Client: My target is a TfoX/Sxy family transcriptional regulator of competence genes, from the Terrabacteria group.

Its sequence is: MTDLAARVRALLDVPTVEKRMFGGISFMADDAMLLSVRGSGDLLVRVDPARSEELRADHGATLTTMGNRSMGPGWLTVPAGRLGTAEQLQFWLDVALEFNGQR

My starting 90-residue minibinder is: GLKKLKKALKELMKESKKYDAKVFRLMVEILRDLGREDLVKILKDIMKEFGSKKVAASEYLSEVLYVYLETGSEDEAEKKVKEIIKKLKQ

Predicted structure:
Amino acid sequence: MTDLAARVRALLDVPTVEKRMFGGISFMADDAMLLSVRGSGDLLVRVDPARSEELRADHGATLTTMGNRSMGPGWLTVPAGRLGTAEQLQFWLDVALEFNGQR
Amino acid sequence: GLKKLKKALKELMKESKKYDAKVFRLMVEILRDLGREDLVKILKDIMKEFGSKKVAASEYLSEVLYVYLETGSEDEAEKKVKEIIKKLKQ
Repeated sequence: MTDLAARVRALLDVPTVEKRMFGGISFMADDAMLLSVRGSGDLLVRVDPARSEELRADHGATLTTMGNRSMGPGWLTVPAGRLGTAEQLQFWLDVALEFNGQR
Repeated sequence: GLKKLKKALKELMKESKKYDAKVFRLMVEILRDLGREDLVKILKDIMKEFGSKKVAASEYLSEVLYVYLETGSEDEAEKKVKEIIKKLKQ
């Protein structure tokens, strides 16, 4: 099993605290969630809701659900197949950091 | 509604020794974005009863809530609580 959390940890260049939440490992920066590594190998990313349609249409993300409910446009799931390279993973880390900096 | 879930979460709180306010605030945010104000109310009621300073299990609460949200089953959430409590007593 590829350790996505270790890869995220290695690429992040800001201080974070890791917390187990909702079936995944949440990386917290400045008391807000950046992203969560899910047990499935998918990445949950908190994004600017205004970019949600673009990120889904052009970059393969989907709306995050728990059971039958969506978490809304600001919470995207990136499938493991789109996270295989450091460049692919870094893209999504940058998306998360951009939104986190806008808070 | 949700009496079995609420009771199970209270049992977990009795066994917990740690509190994490950051995790609690994030749980509330996520549940609201999911449209589950009923679950937010349950969490706040539990924190009023237990949570001022001695008992918290925010990460464990989120794991139990995740089981409930994924399955729709209070029975599965109760099983998860019992599993966690067993591990905490080791």

What is the site like?

Consultant: The target's strands and loops present a hydrophobic patch, including Met21, Phe22, Met66, Met71 and Trp75, alongside the charged Lys19, Arg20, Asp31, Arg46 and Arg69. The binder meets it mainly through helices 2 and 4. Structures and outcomes here are computed, not measured, so treat every effect on binding as a plausible guess.

Client: The first variant has Gly1Ser and Leu26Ser. Gly1 makes no lasting contact, while Leu26, in helix 2, rests against the target's Met21, Met28 and Met33. How does it fare?

Consultant: It ranks better and becomes the parent, the best design so far, on which further mutations are made. Ser26 keeps only the Met21 contact, but binder Arg25 gains a salt bridge to target Asp31, and helix 4 gains contacts with target Arg20 and Phe22. A smaller side chain may let the binder settle differently, though neither mutation is isolated.

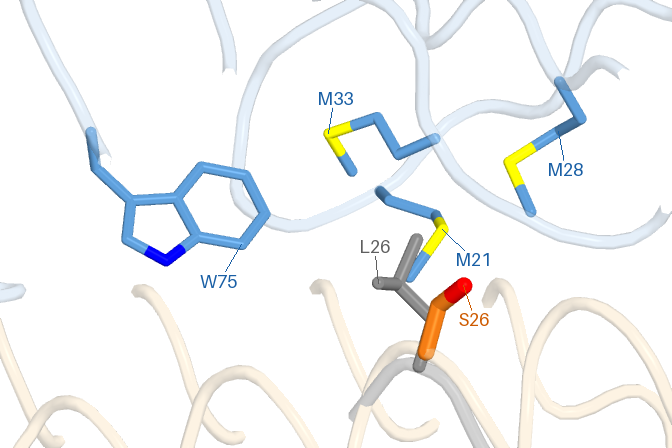
Leu26Ser, with the old side chain in gray, the new one in orange, and target Met21, Met28, Met33 and Trp75 in blue. These views use one predicted model apiece and draw its polar contacts as dashes; a bond that most other predictions lack is treated as absent in the text.

Client: What about Glu29His with Ile30Arg, in helix 2? Glu29 forms a salt bridge with target Arg46, and Ile30 sits against target Phe22, Met71 and Trp75.

Consultant: This scores far below the parent, and the binder cannot be placed reliably. Removing a charge pair while pushing arginine into a hydrophobic patch is probably costly.

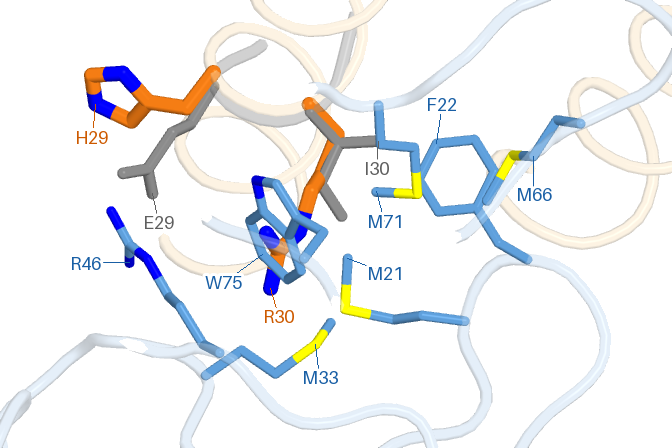
Ile30Arg and Glu29His laid onto the parent's pose, with target Phe22, Arg46, Met71 and Trp75.

Client: And Ile30Trp with Leu69Phe? Ile30 fills that same patch, and Leu69, in helix 4, touches target Phe22 and Met66.

Consultant: Predicted binding is greatly reduced, with no trustworthy arrangement of the complex. Both replacements are hydrophobic, so their rings may simply be too bulky.

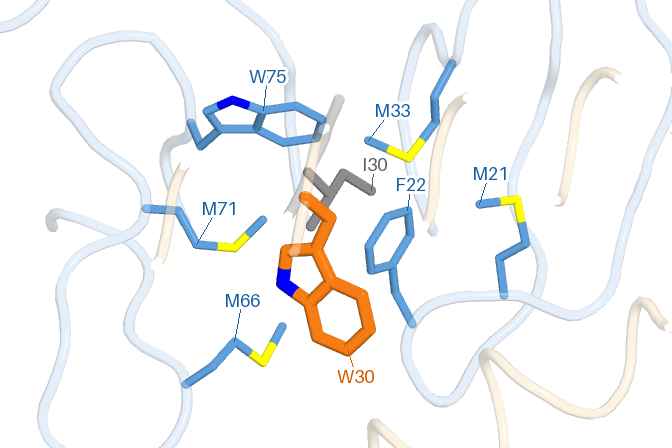
Ile30Trp among target residues including Phe22, Met71 and Trp75.

Client: Next come Lys22Ser and Ala56Gly. Lys22, in helix 2, pairs with target Asp31, while Ala56, in a loop, has no steady partner.

Consultant: The variant scores above the parent, and both mutations are kept. Ser22 only grazes target Lys19, Met28 and Asp31. The salt bridge appears dispensable, but the contacts don't explain the gain.

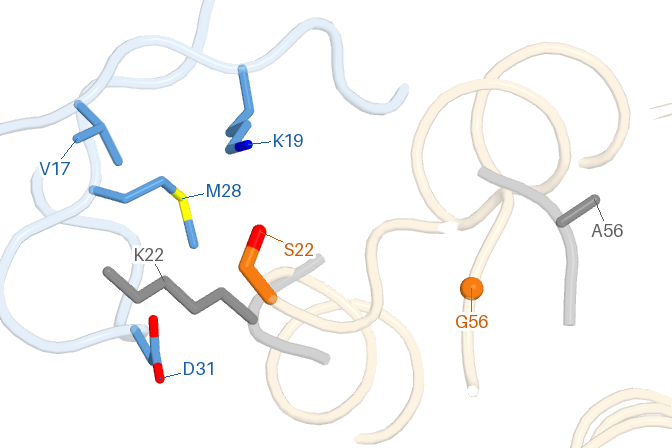
Lys22Ser and Ala56Gly, with target Val17, Lys19, Met28 and Asp31.

Client: What do Leu34Ala and Tyr66Gln do? Leu34, in helix 2, lies against target Met66, Arg69 and Met71. Tyr66, in helix 4, covers target Phe22, Gly23 and Met66.

Consultant: Together they rank worse. Ala34 retains only target Arg69, including a backbone hydrogen bond, and Gln66 just brushes target Phe22. Lost hydrophobic contact at either position could be responsible.

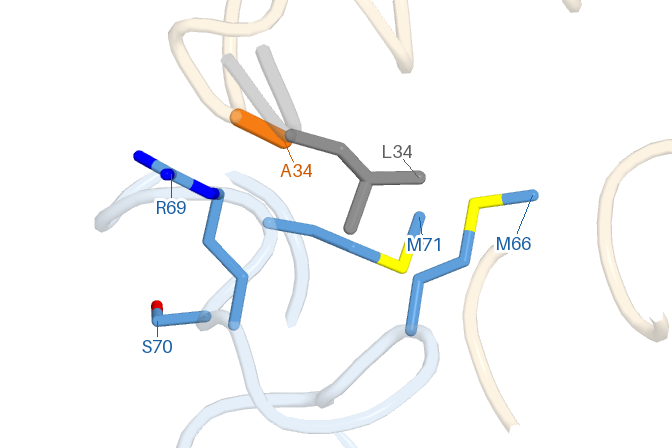
Leu34Ala beside target Met66, Arg69, Ser70 and Met71.

Client: How about Glu15Lys, Ser26Leu and Tyr66Phe? Glu15, in helix 1, is off the interface, Ser26 touches target Met21, and Tyr66 meets target Phe22, Gly23 and Met66.

Consultant: Predicted binding is reduced. Leu26 reaches target Met21, Met28, Met33 and Trp75, but Phe66 loses target Gly23, and binder Leu69 leaves target Phe22. This fits the earlier hint that serine suits position 26 better than leucine, although the other mutations may contribute.

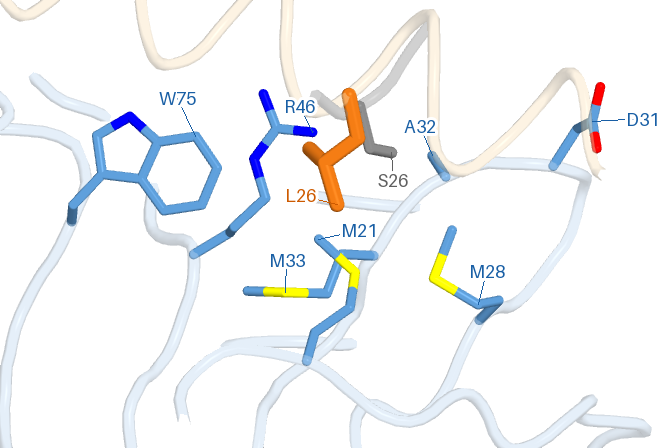
Ser26Leu with target residues including Met21, Met28, Met33 and Trp75.

Client: Another variant combines Asp45Glu and Met47Asn in helix 3, Val55Ile in a loop, and Tyr60Asp in helix 4. None of the old residues touches the target consistently.

Consultant: It ranks better and takes over as parent. Asp60 makes a salt bridge with target Arg20, and so does binder Glu59. The other mutated positions stay off the interface, making extra negative charge near that arginine the likeliest explanation, though it isn't isolated.

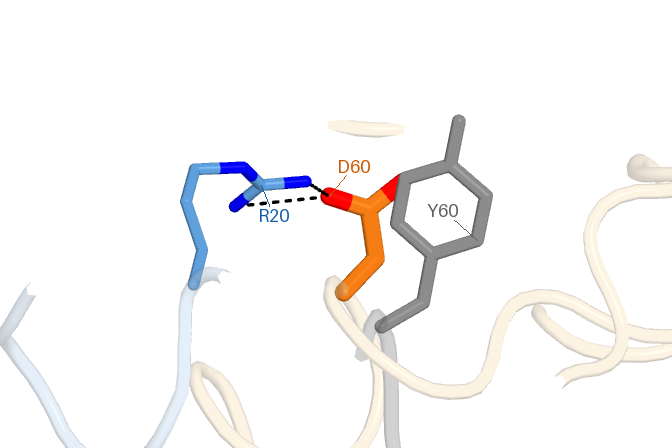
Tyr60Asp with target Arg20.

Client: What happens with Val23Asp, Ser26Gly and Ile30Met, all in helix 2? On the target, Val23 touches Lys19 and Met21, Ser26 touches Met21, and Ile30 meets Phe22, Met71 and Trp75.

Consultant: The design ranks far worse. Asp23 pairs with target Lys19 but gives up Met21, which Gly26 hardly reaches. Met30 keeps isoleucine's partners and adds target Met33. Uncovering target Met21 may be the cost, and glycine can also destabilize a helix.

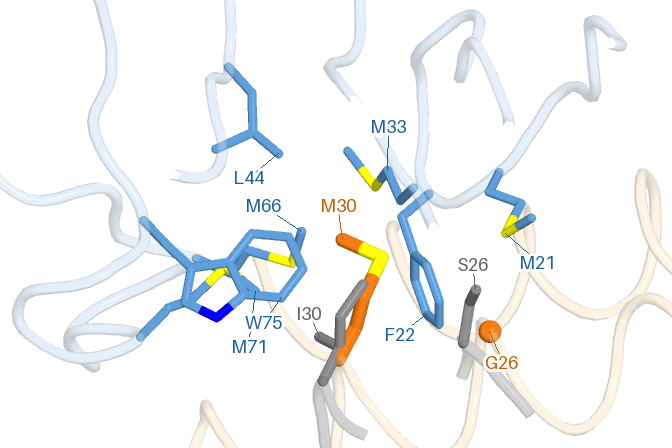
Ile30Met and Ser26Gly, with target Met21, Phe22, Met33, Met71 and Trp75.

Client: And Ile30Val, Asp60Thr and Glu63Arg? Ile30 occupies the hydrophobic patch, Asp60 pairs with target Arg20, and Glu63, in helix 4, hydrogen-bonds to the backbone of target Gly23.

Consultant: That set scores far below the parent. Val30 still reaches the patch, but Thr60 has no stable contact and Arg63 only skims target Phe22 and Gly23. Removing acids and adding a positive charge near target Arg20 probably hurts.

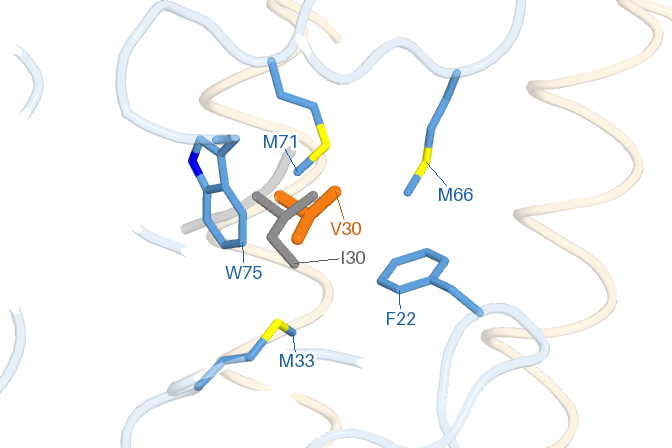
Ile30Val with target Phe22, Met33, Met66, Met71 and Trp75.

Client: Now consider Val23Ile, Asp33Arg and Leu69Asn. Val23 contacts target Lys19 and Met21; Asp33, in helix 2, hydrogen-bonds to target Trp75; and Leu69 contacts target Phe22 and Met66.

Consultant: Predicted binding is improved, and all three pass into the parent. Ile23 keeps valine's partners, Arg33 lies against target Met71 and Trp75, and Asn69 hydrogen-bonds to the backbone of target Met66. Arginine's long chain and flat charged tip can suit an aromatic neighbour, but the credit can't be divided.

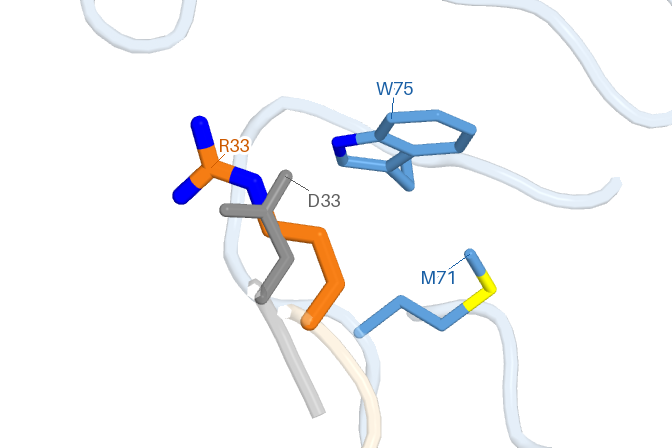
Asp33Arg beside target Met71 and Trp75.

Client: What of Arg36Asn with Glu70Tyr? Arg36, in a loop, touches target Arg69 despite their like charges. Glu70, in helix 4, contacts target Met66 and hydrogen-bonds to the backbone of target Gly67.

Consultant: The pair ranks far worse. Asn36 still touches target Arg69, and Tyr70 leans on Gly67, but the hydrogen bonds from binder positions 69 and 70 to the target's backbone disappear. Their loss may outweigh any relief from charge repulsion.

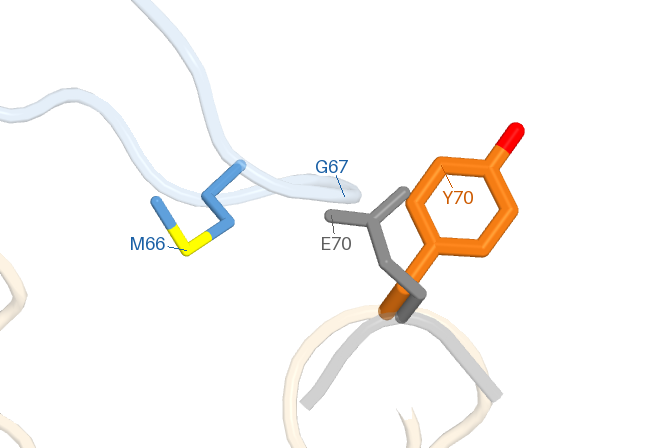
Glu70Tyr with target Met66 and Gly67.

Client: How do Arg25Gln, Glu29Lys and Leu31Phe fare in helix 2? In this parent Arg25 has no steady partner, Glu29 meets target Arg46 and Trp75, and Leu31 touches target Phe22.

Consultant: Predicted binding drops sharply. Lys29 puts a positive charge by target Arg46, and neither Gln25 nor Phe31 holds a contact. Turning a salt bridge into repulsion is a likely cause, perhaps compounded by less cover on target Phe22.

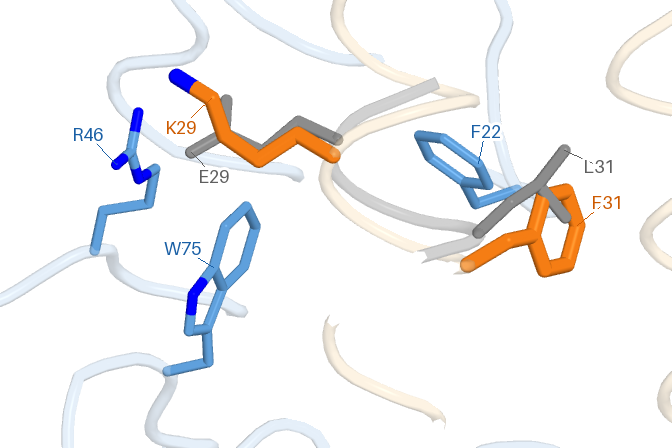
Glu29Lys and Leu31Phe, with target Phe22, Arg46 and Trp75.

Client: And Glu59Asp with Glu63Arg? Both helix 4 glutamates now pair with target Arg20. Glu59 also hydrogen-bonds to its backbone and touches target Lys19.

Consultant: This variant falls far below the parent. Asp59 merely touches target Arg20, and Arg63 scarcely reaches target Gly23. The salt bridges to that arginine vanish, even the one from unchanged binder Asp60, suggesting that the acids work as a group.

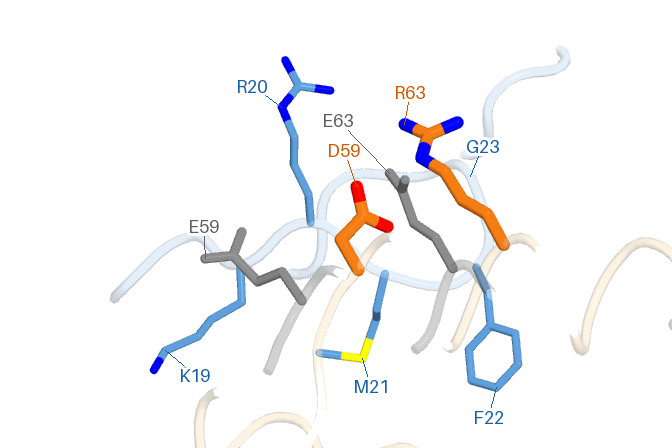
Glu59Asp and Glu63Arg, with the target stretch from Lys19 to Gly23.

Client: Take Arg25Thr, Met27Leu, Glu59Ala and Glu63Asn. Arg25 lacks a regular contact, Met27 in helix 2 touches target Phe22, and the glutamates engage target Arg20.

Consultant: The result ranks far worse. Thr25 stays unengaged, Leu27 keeps target Phe22, and Asn63 hydrogen-bonds to the target's backbone at Phe22 and Gly23. Ala59 touches target Arg20, but the salt bridges are gone, and neutral hydrogen bonds apparently don't replace them.

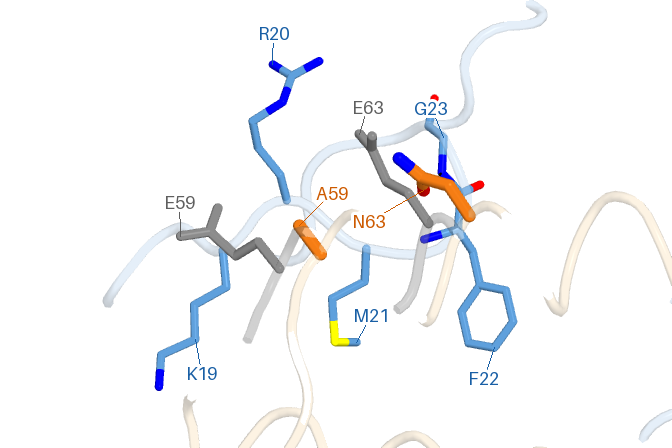
Glu63Asn and Glu59Ala, with target Lys19, Arg20, Met21, Phe22 and Gly23.

Client: What about Arg33Pro, Leu34Ala, Glu59Gln and Tyr66Gln? On the target, Arg33 covers Met71 and Trp75; Leu34 covers Met66, Arg69 and Met71; Glu59 engages Lys19 and Arg20; and Tyr66 covers Phe22, Gly23 and Met66.

Consultant: Predicted binding is much reduced. Pro33 keeps its target neighbours, but Ala34 retains only Met66, Gln59 only Arg20, without the salt bridge, and Gln66 only Phe22. The thinner interface probably matters, and proline may distort helix 2.

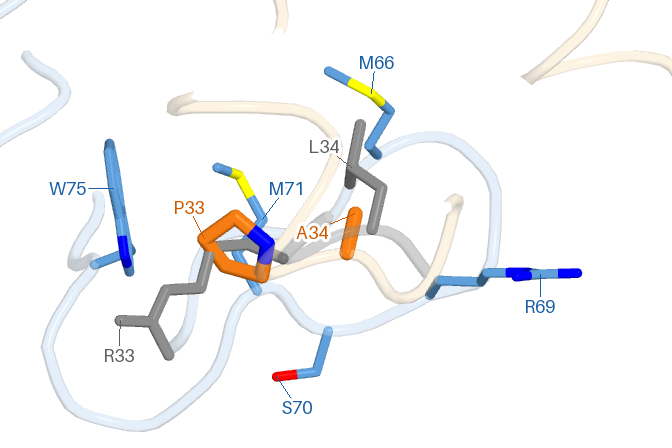
Leu34Ala and Arg33Pro, with target Met66, Arg69, Ser70, Met71 and Trp75.

Client: Then there are Arg36Lys, Asp60Asn and Glu70Asp. Arg36 touches target Arg69, Asp60 pairs with target Arg20, and Glu70 reaches target Met66 and Gly67.

Consultant: They score far below the parent, leaving the binder's placement uncertain. No contacts are available to explain it, but even these conservative swaps remove a charge at position 60 and shorten the reach at 70.

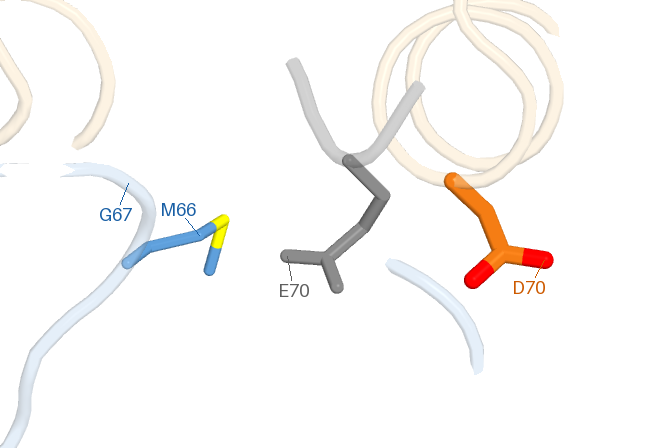
Glu70Asp beside target Met66 and Gly67.

Client: How about Asp20Gln, Leu34Gln, Arg36Tyr and Glu59Asp? Asp20, in a loop, forms a salt bridge with target Lys19. Leu34 and Arg36 meet the target's Arg69 loop, and Glu59 engages target Lys19 and Arg20.

Consultant: This ranks far worse, and no dependable complex emerges. Losing a charge pair, making position 34 polar and shortening the acid at 59 could each contribute.

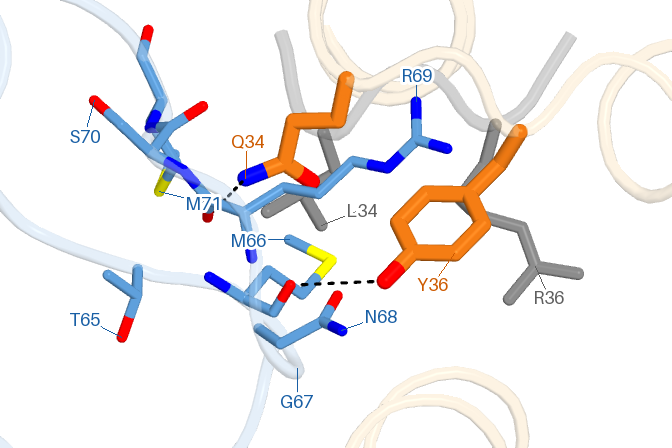
Leu34Gln and Arg36Tyr, with the target stretch from Thr65 to Met71.

Client: And Ile23Val with Arg36Tyr? Ile23 rests against target Lys19 and Met21, and Arg36 against target Arg69.

Consultant: It scores below the parent. Both new residues keep those partners, but binder Asn69 and Glu70 lose their contacts with target Met66. That indirect change may be the cost, and again, removing the like-charge pairing brings no net benefit.

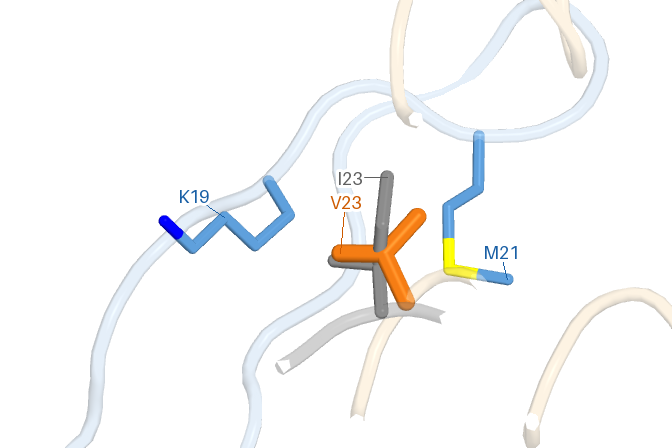
Ile23Val with target Lys19 and Met21.

Client: Which design is best overall?

Consultant: The parent formed by Val23Ile, Asp33Arg and Leu69Asn, which also carries Gly1Ser, Lys22Ser, Leu26Ser, Asp45Glu, Met47Asn, Val55Ile, Ala56Gly and Tyr60Asp. It ranks far better than the start, and its interface is predicted with confidence.

Its sequence is: SLKKLKKALKELMKESKKYDASIFRSMVEILRRLGREDLVKILKEINKEFGSKKIGASEDLSEVLYVYNETGSEDEAEKKVKEIIKKLKQ

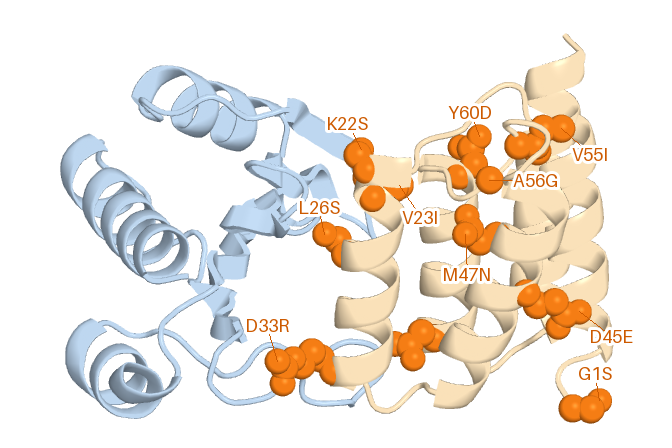
The final complex, with the target pale blue, the binder pale orange, and side chains that differ from the start as orange spheres.

Client: So what does this target want from a binder?

Consultant: The predictions favor a hydrophobic centre, with binder Ile23, Met27, Ile30, Leu31, Leu34 and Tyr66 covering target Met21, Phe22, Met66, Met71 and Trp75. Beside it, they favor a small serine at 26 and arginine at 33. At the edges they favor acids: Glu59, Asp60 and Glu63 around target Arg20, Glu29 facing target Arg46, and Asp20 facing target Lys19. Binder Asn69 and Glu70 supply hydrogen bonds to the target's backbone at Met66 and Gly67.

They argue against charge or a large ring at 30, trimming the side chains at 34 and 66, positive charge at 29 or 63, neutralizing or shortening the interface acids, and glycine or proline within helix 2. Since every variant combines mutations, each single-position preference remains an inference.